# Minibinder variants against Pyropia yezoensis ycf83

The target was the uncharacterized protein ycf83 from Pyropia yezoensis.

Target sequence: MEGNMGFITITKPALKQIAILKNDHENDVHLRIGVRQGGCSGMSYSMNFEHVDKLKDTDERLRLDNFSVVCDPKSLLYLYGLSLDFSSELIGGGFQFSNPNASQTCGCGKSFSG

Starting binder sequence: SRVMELIREIAERMGMSEYQAMMFALMMLRKVYRRMEEEGGLSFREAAREVLGRQMEGIAEADGGEFSDADIDFLRRHLFLIVVILHNN

The predicted pose of the binder on its target:
């Protein structure tokens, strides 16, 4: 039995919000999380629902109740071990990635597309 | 320590924090042990070469050419040394 073992930690608020967003999509999707250059620290994170047919053998996968969160092996270099949270505050809210041992914390990079 | 020196080199070369580099190396080590459990008879070094080889192929494919062949080889060699040192301690 595996507890919350995955390439990232996802908080309960984030899980709830992901489930809400997934309801707007087809049943055969997974959530892809990736990294691209940009943002406050030169890095930004992306999140997209995509069809499960896009899964590659080299992707890292975190299984949830109804779907998976996936990450390509390059993005995994930067994402492994981070925490994904969500805040519903009207200002400054949204999805946030944080490094538990961060010397620098940045809230930018909350791009999302379906 | 020798591991921390290698971690620092990865962090600088690949543009990540030392924490990110260490966590990635530990994930590689876990995958090596899992591979050995799935197929009896693999030595640690054989499993490490296979796991890291597959990981580097995936990075190169996903990257689309931003990392040079030298960058990929650098990462592979450093990760291999790190997991061997960690295994022997």
């Amino acid at each position: 039995m595996e507890g919350n073992m995955g390439f990232i930690t996802i908080t309960k608020p984030a899980l709830k919000q992901i489930a809400i967003l997934k309801n707007d999509h087809e049943n055969d999707v997974h959530l892809r999380i990736g990294v691209r250059q940009g943002g406050c620290s030169g890095m930004s994170y992306s999140m997209n629902f995509e069809h499960v047919d896009k899964l590659k053998d080299t992707d890292e996968r975190l299984r949830l109740d109804n779907f998976s969160v996936v990450c390509d092996p390059k993005s995994l270099l930067y994402l492994y071990g981070l925490s994904l949270d969500f805040s519903s505050e009207l200002i400054g809210g949204g999805f946030q990635f944080s490094n538990p041992n961060a010397s620098q914390t940045c809230g930018c990079g909350k791009s999302f597309s379906g | 320590s020798r591991v921390m020196e290698l971690i620092r080199e990865i962090a600088e070369r690949m543009g990540m924090s030392e924490y990110q580099a260490m966590m990635f190396a530990l994930m590689m080590l876990r995958k090596v042990y899992r591979r050995m459990e799935e197929e009896g008879g693999l030595s640690f070094r054989e499993a490490a070469r296979e796991v890291l080889g597959r990981q580097m192929e995936g990075i190169a494919e996903a990257d689309g050419g931003e990392f040079s062949d030298a960058d990929i080889d650098f990462l592979r060699r450093h990760l291999f040394l790190i997991v061997v040192i960690l295994h022997n301690n």

All structures and binding outcomes were predicted in silico, and none was measured.

## Design 1

The binder received three replacements: alanine 62 to serine, aspartate 63 to asparagine and phenylalanine 67 to histidine. Ala62 had rested on target Asp72 and Pro73, Asp63 had formed a salt bridge with target Lys74, and Phe67 had touched target Lys74 and Leu77.

Predicted affinity was essentially unchanged, so the starting design remained the parent. Ser62 hydrogen-bonded to target Asp72 and the Lys74 backbone, and His67 to target Tyr78, perhaps offsetting the lost salt bridge and packing.

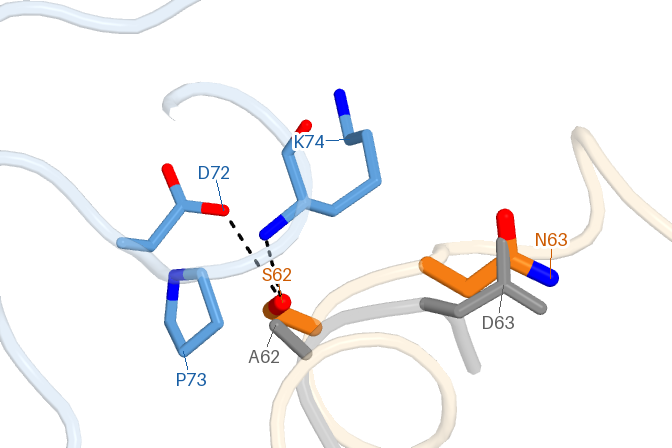
Alanine 62 to serine and aspartate 63 to asparagine (old side chains gray, new orange), with target Asp72, Pro73 and Lys74 (blue). Dashes in these pictures mark polar contacts in a single prediction; some don't hold up in repeat predictions, and the text doesn't count them.

## Design 2

The replacements were methionine 16 to alanine, glycine 58 to alanine and leucine 75 to methionine. Met16 had lain against target Leu77 and Tyr78, Gly58 had grazed target Thr58 and Pro73, and Leu75 had touched target Leu77.

This design far outperformed the parent in silico and took its place. In a shifted pose, Ala16 kept the methionine's partners, Ala58 packed against target Thr58 and Pro73, and Met75 had no stable contact. Binder Gln20 gained a hydrogen bond to the target Tyr80 backbone. A smaller loop residue may have let the binder settle while alanine steadied helix 3, but neither effect was isolated.

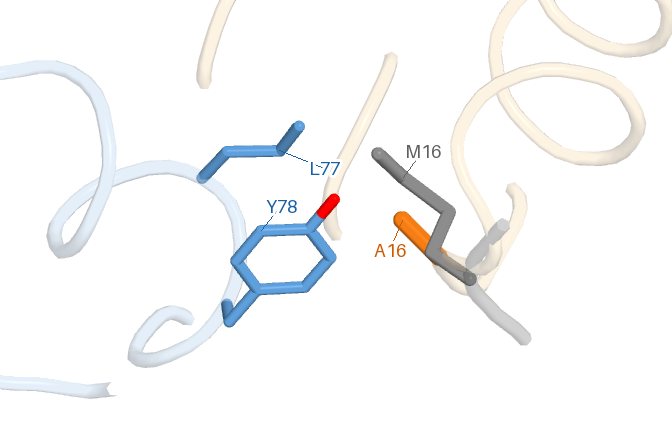
Methionine 16 to alanine, with target Leu77 and Tyr78.

## Design 3

This design changed aspartate 63 to glutamate, glutamate 66 to glutamine and phenylalanine 67 to leucine. Both acids had formed salt bridges with target Lys74, and Phe67 had touched target Lys74 and Tyr78.

It ranked about level with the parent and was set aside. Glu63 paired with target Arg36, while Gln66 and Leu67 largely left the interface, suggesting that the original contacts were dispensable or compensated.

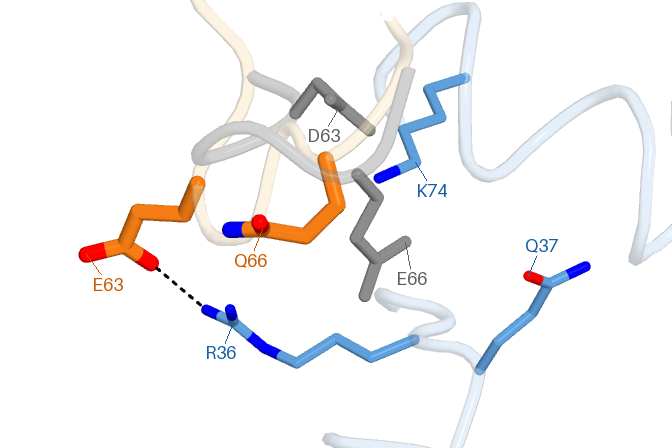
Glutamate 66 to glutamine and aspartate 63 to glutamate, with target Arg36, Gln37 and Lys74.

## Design 4

Methionine 27 to arginine and lysine 31 to tyrosine, both in helix 2, accompanied alanine 62 to histidine. Met27 had touched target Glu60, Lys31 had formed a salt bridge with it, and Ala62 had contacted target Asp72.

Predicted affinity decreased sharply. Arg27 lay against target Leu76 and Tyr80, while Tyr31 and His62 hydrogen-bonded to target Glu60 and Lys56, respectively. The binder shifted, and its Ala16 left target Leu77 and Tyr78. This movement and the missing salt bridge may both have contributed.

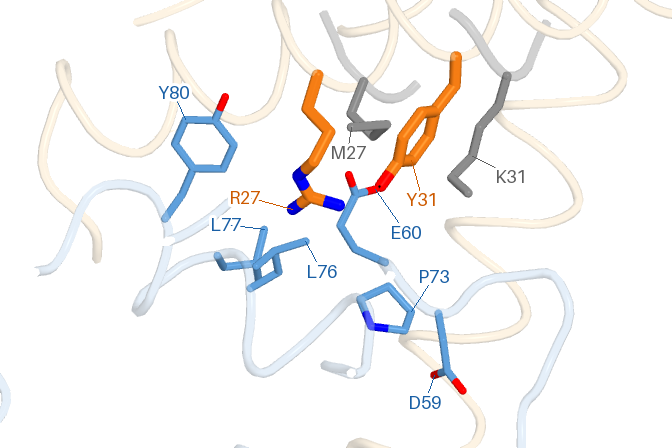
Methionine 27 to arginine and lysine 31 to tyrosine, with target residues including Glu60, Leu76 and Tyr80.

## Design 5

The replacements were tyrosine 19 to asparagine, arginine 54 to tyrosine and isoleucine 59 to valine. Tyr19 had covered target Tyr80 and Gly81, Arg54 had paired with target Asp57, and Ile59 had touched target Pro73 and Lys74.

The design ranked lower than the parent. Asn19 made no lasting contact, Tyr54 substituted a hydrogen bond for the salt bridge, and Val59 kept the same partners. Reduced nonpolar surface or the lost charge pair could explain the decline.

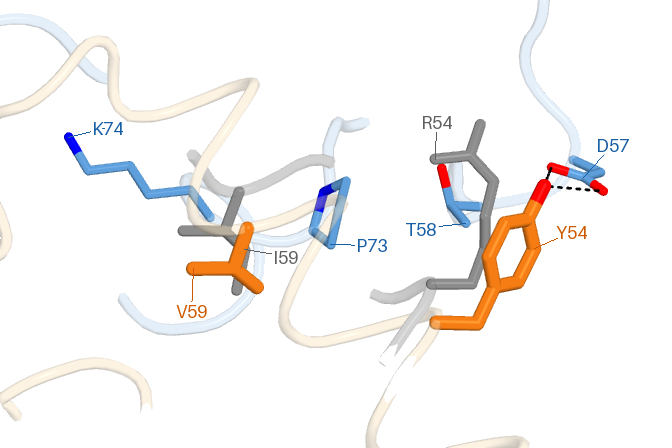
Arginine 54 to tyrosine and isoleucine 59 to valine, with target Asp57, Thr58, Pro73 and Lys74.

## Design 6

This design combined methionine 27 to threonine, phenylalanine 67 to histidine and leucine 81 to glutamate. Met27 had touched target Glu60, Phe67 had leaned on target Lys74 and Tyr78, and Leu81 had lacked a stable target contact.

Predicted affinity increased slightly, and the design became the parent. Thr27 hydrogen-bonded to target Tyr80 and His67 to target Tyr78, while Glu81 stayed off the interface. Polar partners may suit these tyrosines, although the gain could not be assigned to one replacement.

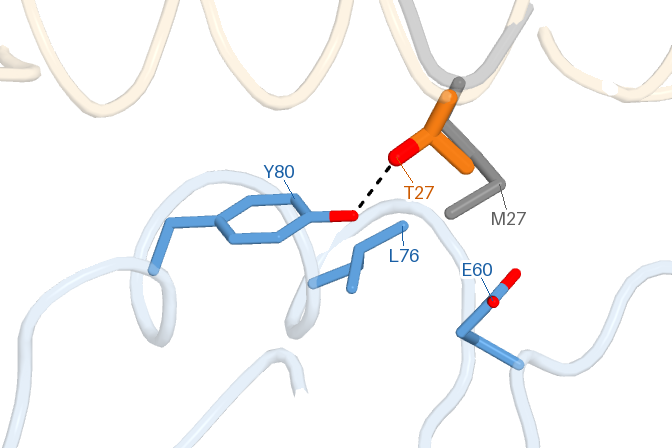
Methionine 27 to threonine, with target Glu60, Leu76 and Tyr80.

## Design 7

The only replacement was alanine 62 to aspartate, at a helix 3 position that had brushed target Asp72 and Lys74.

The ranking hardly moved, and the parent was retained. Asp62 sat near the like charge of target Asp72. Solvent may have screened the repulsion, or a new backbone hydrogen bond from binder Asp63 to target Arg36 may have offset it.

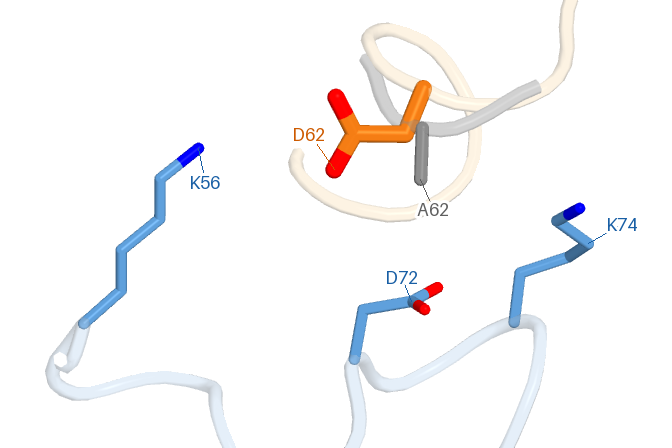
Alanine 62 to aspartate, with target Lys56, Asp72 and Lys74.

## Design 8

Glutamine 20 to tyrosine was combined with glutamate 66 to glutamine and methionine 75 to valine. Gln20 had hydrogen-bonded to the backbone of target Tyr78 and Tyr80, Glu66 had engaged target Arg36, Gln37 and Lys74, and Met75 had touched target Leu77 in this parent.

The design underperformed severely in silico, and its placement was too uncertain to assign contacts. Because Gln66 had been tolerated in design 3, loss of the Gln20 hydrogen bonds was a likelier cause, though Val75 could have contributed.

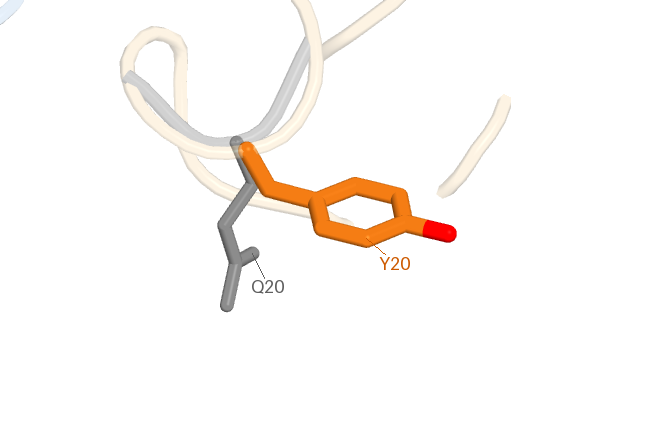
Glutamine 20 to tyrosine, with the parent overlaid on the new pose and no target residue near enough to draw.

## Design 9

The replacements were glutamine 20 to isoleucine, glutamate 66 to tryptophan and histidine 67 to phenylalanine. Gln20 had bonded to the target backbone at Tyr78 and Tyr80, Glu66 had paired with target Lys74, and His67 had hydrogen-bonded to target Tyr78.

A large decrease in predicted affinity followed. In an altered pose, Ile20 touched target Leu77, Tyr80 and Asn101, Trp66 met target Met43 and Lys74, and Phe67 reached target Leu77. This packing apparently could not substitute for the polar contacts, which may have fixed the binder's orientation.

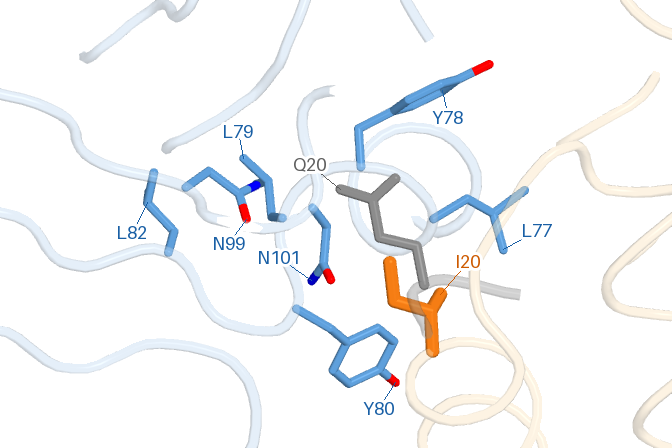
Glutamine 20 to isoleucine, with target residues including Leu77, Tyr78, Tyr80 and Asn101.

## Design 10

Helix 3 received arginine 54 to histidine, glutamine 55 to phenylalanine and aspartate 63 to tyrosine. Arg54 had paired with target Asp57, Gln55 had hydrogen-bonded to the target Thr58 backbone, and Asp63 had skimmed target Lys74.

The design performed much like the parent in silico and was not kept. His54 hydrogen-bonded to target Asp57, Phe55 covered target Thr58 and Pro73, and Tyr63 hydrogen-bonded to target Asp72 and Ser75. Gains and losses plausibly cancelled.

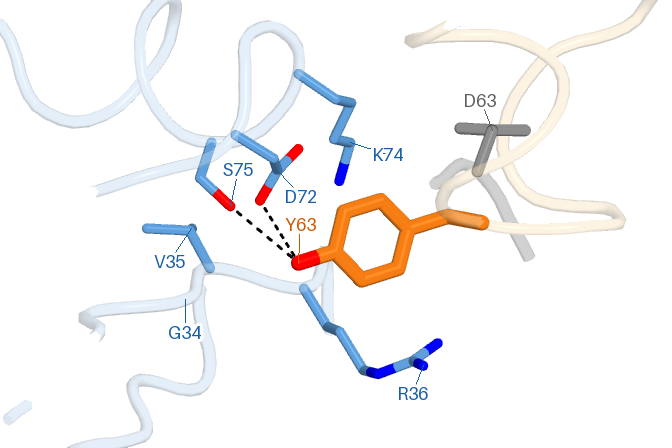
Aspartate 63 to tyrosine, with target residues including Arg36, Asp72, Lys74 and Ser75.

## Design 11

Isoleucine 59 to glutamine altered a helix 3 residue that had rested against target Pro73 and Lys74.

Predicted affinity decreased. Gln59 reached the same residues, but binder Phe24 lost contact with target Pro73. A polar amide probably suited the proline ring and the lysine's hydrocarbon stem less well than isoleucine did.

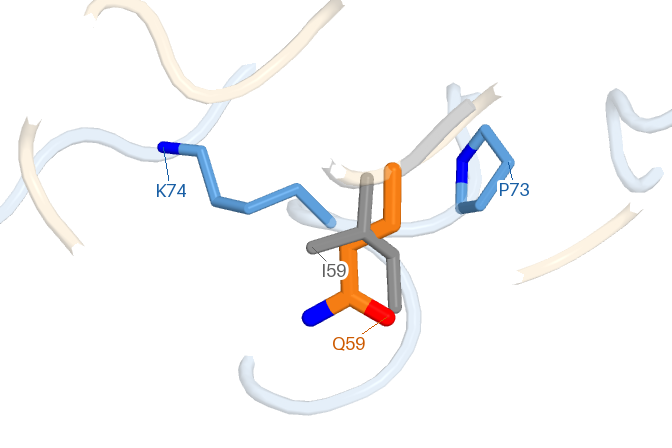
Isoleucine 59 to glutamine, with target Pro73 and Lys74.

## Design 12

Alanine 21 to tryptophan was tested alone. In helix 2, the alanine had made only marginal contact with target Leu77.

The design ranked far lower. Trp21 pressed against target Leu77, but binder Met14 lost its contact with that leucine and its backbone hydrogen bond to target Tyr78. Binder Ala16 also left that tyrosine. The bulky indole probably wedged this part of the interface apart.

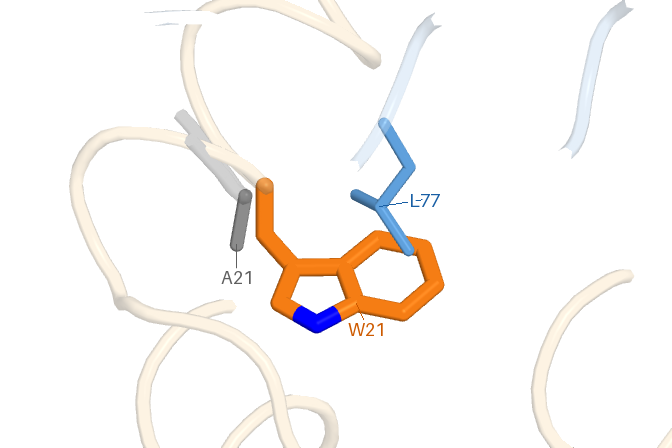
Alanine 21 to tryptophan, with target Leu77.

## Design 13

Phenylalanine 24 to valine shortened a helix 2 side chain that had spanned target Pro73, Leu76 and Leu77.

Predicted affinity held about steady, and the parent stayed. Val24 touched target Leu76, Leu77 and Tyr80, suggesting that a smaller hydrophobic residue could cover the leucines adequately.

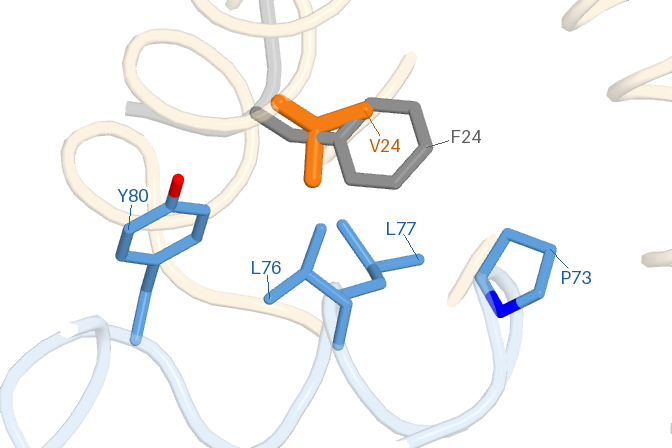
Phenylalanine 24 to valine, with target Pro73, Leu76, Leu77 and Tyr80.

## Design 14

This design changed methionine 23 to glutamine, where helix 2 had contacted target Tyr80.

It ranked alongside the parent and was not adopted. Gln23 lay against the same tyrosine, so a flexible side chain of similar length appeared sufficient despite its polarity.

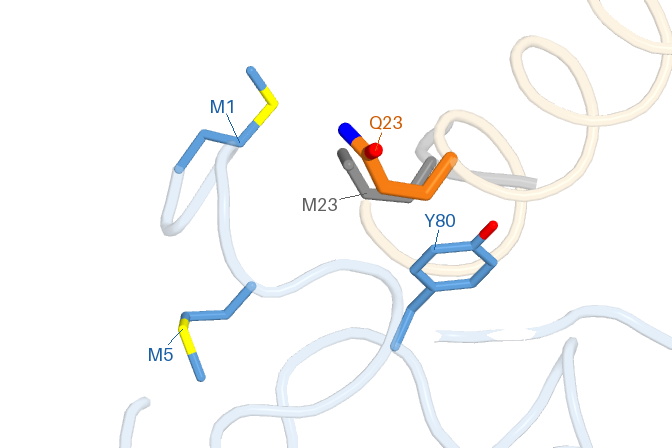
Methionine 23 to glutamine, with target Met1, Met5 and Tyr80.

## Design 15

The replacements were methionine 14 to phenylalanine, glutamine 20 to methionine and threonine 27 to leucine. Met14 had contacted target Leu77 and Tyr78, Gln20 had bonded to the backbone of target Tyr78 and Tyr80, and Thr27 had hydrogen-bonded to target Tyr80.

In silico, the design underperformed by a wide margin. Phe14 preserved the earlier contacts, but Met20 only packed against target Tyr78 and Leu82, and Leu27 against target Glu60 and Tyr80. The hydrogen bonds lost at binder positions 20 and 27 offered the likeliest explanation.

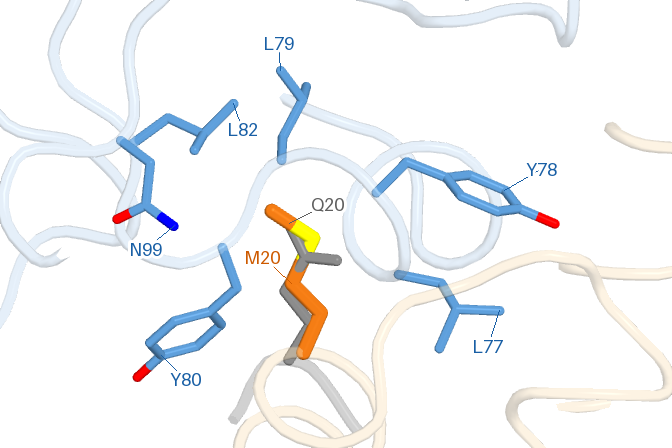
Glutamine 20 to methionine, with target residues including Tyr78, Tyr80 and Leu82.

## Design 16

Valine 3 to threonine affected a helix 1 position without persistent target contact.

No appreciable change in predicted affinity resulted, and the parent was kept. Thr3 also stayed off the interface. Binder Glu66 lost its salt bridge to target Lys74, hinting that this pair contributed little.

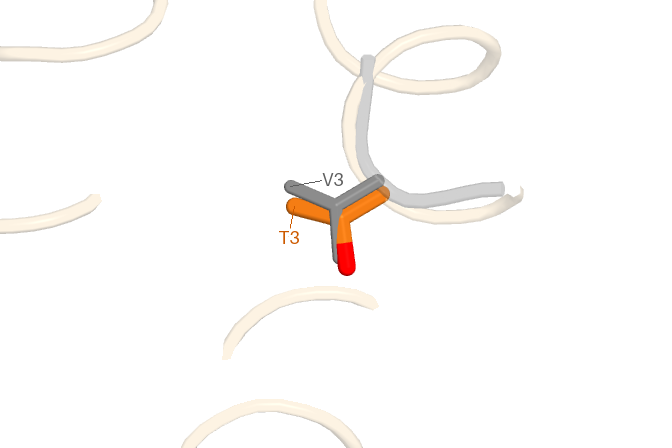
Valine 3 to threonine, with no target residue within drawing range.

## Design 17

This design combined methionine 23 to isoleucine, alanine 58 to lysine and glutamate 66 to arginine. Met23 had touched target Tyr80, Ala58 had fitted against target Thr58 and Pro73, and Glu66 had paired with target Lys74.

Predicted affinity decreased greatly. No reliable pose emerged, so contacts could not explain the result. Crowding by Lys58, or repulsion of Arg66 by target Arg36 and Lys74, remained possibilities.

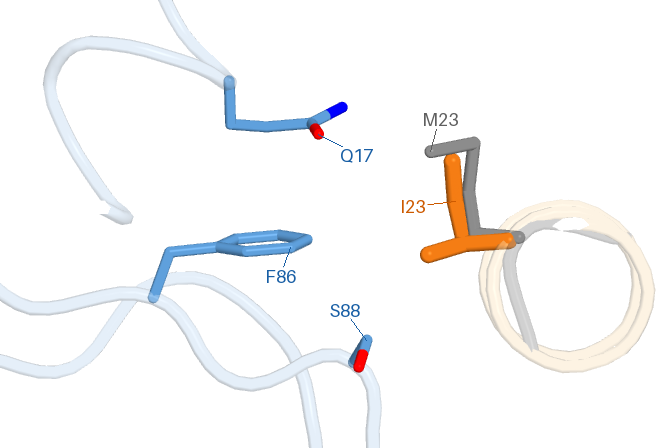
Methionine 23 to isoleucine, with the parent overlaid on the new pose and target Gln17, Phe86 and Ser88 drawn.

## Design 18

Alanine 16 to tryptophan and alanine 58 to tryptophan accompanied glutamate 66 to aspartate. Ala16 had sat against target Leu77 and Tyr78, Ala58 against target Thr58 and Pro73, and Glu66 against target Arg36, Gln37 and Lys74.

The design ranked much lower and could not be placed on the target with confidence. Large rings at closely packed alanine sites may have obstructed the fit, although no replacement was tested separately.

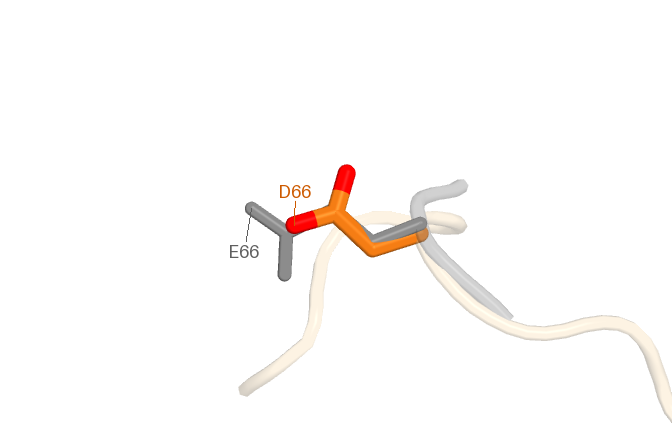
Glutamate 66 to aspartate, with the parent superimposed on the new pose and no target residue close enough to show.

## Design 19

Glutamate 66 to tyrosine was the sole replacement. This loop glutamate had touched target Arg36, hydrogen-bonded to the target Gln37 backbone and formed a salt bridge with target Lys74.

The design slightly outperformed the parent in silico and was carried forward. Tyr66 rested against target Gln37 without those polar bonds. Exposed salt bridges often contribute little, so ring packing may have compensated, but the contacts did not clearly explain the gain.

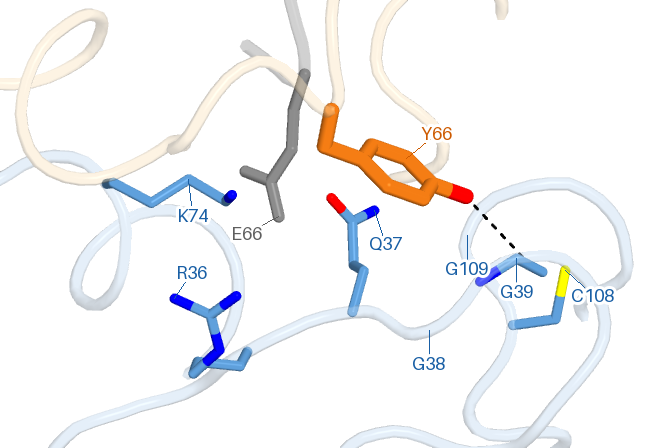
Glutamate 66 to tyrosine, with target residues including Arg36, Gln37 and Lys74.

## Overall ranking and target preferences

Design 19 ranked highest, with predicted affinity far above that of the start and a confidently modelled interface. It carried Ala16, Ala58 and Met75 from design 2, Thr27, His67 and Glu81 from design 6, and its own Tyr66.

Final binder sequence: SRVMELIREIAERMGASEYQAMMFALTMLRKVYRRMEEEGGLSFREAAREVLGRQMEAIAEADGGYHSDADIDFMRRHLFEIVVILHNN

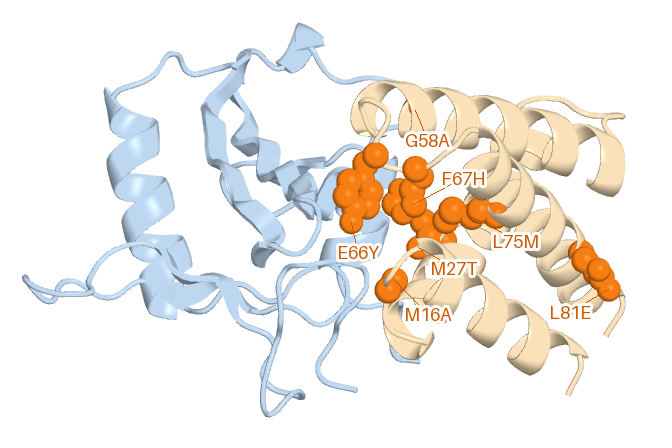
The final complex, with the target pale blue, the binder pale orange and side chains differing from the start as orange spheres.

The predictions favored a binder that covered the target from Pro73 to Tyr80, combining close packing with hydrogen bonds to the backbone. Binder Gln20 supplied such bonds, and every design that replaced it ranked far lower, although each also carried other replacements. Small residues were favored at binder positions 16, 21 and 58, with only position 21 tested alone. Hydrophobic side chains suited binder position 59, where isoleucine met target Pro73 and Lys74, and position 24, where phenylalanine or valine covered target Leu76 and Leu77.

Around this core, the highest-ranked design placed Tyr19 and Thr27 against target Tyr80, and paired Lys31 and Arg54 with target Glu60 and Asp57. Binder positions 23, 62, 63, 66 and 67 each accepted some variation, with tyrosine slightly preferred over glutamate at 66. The predictions argued against bulk at binder positions 16, 21 and 58, a polar residue at 59, and trading the hydrogen bonds of Gln20 for hydrophobic packing.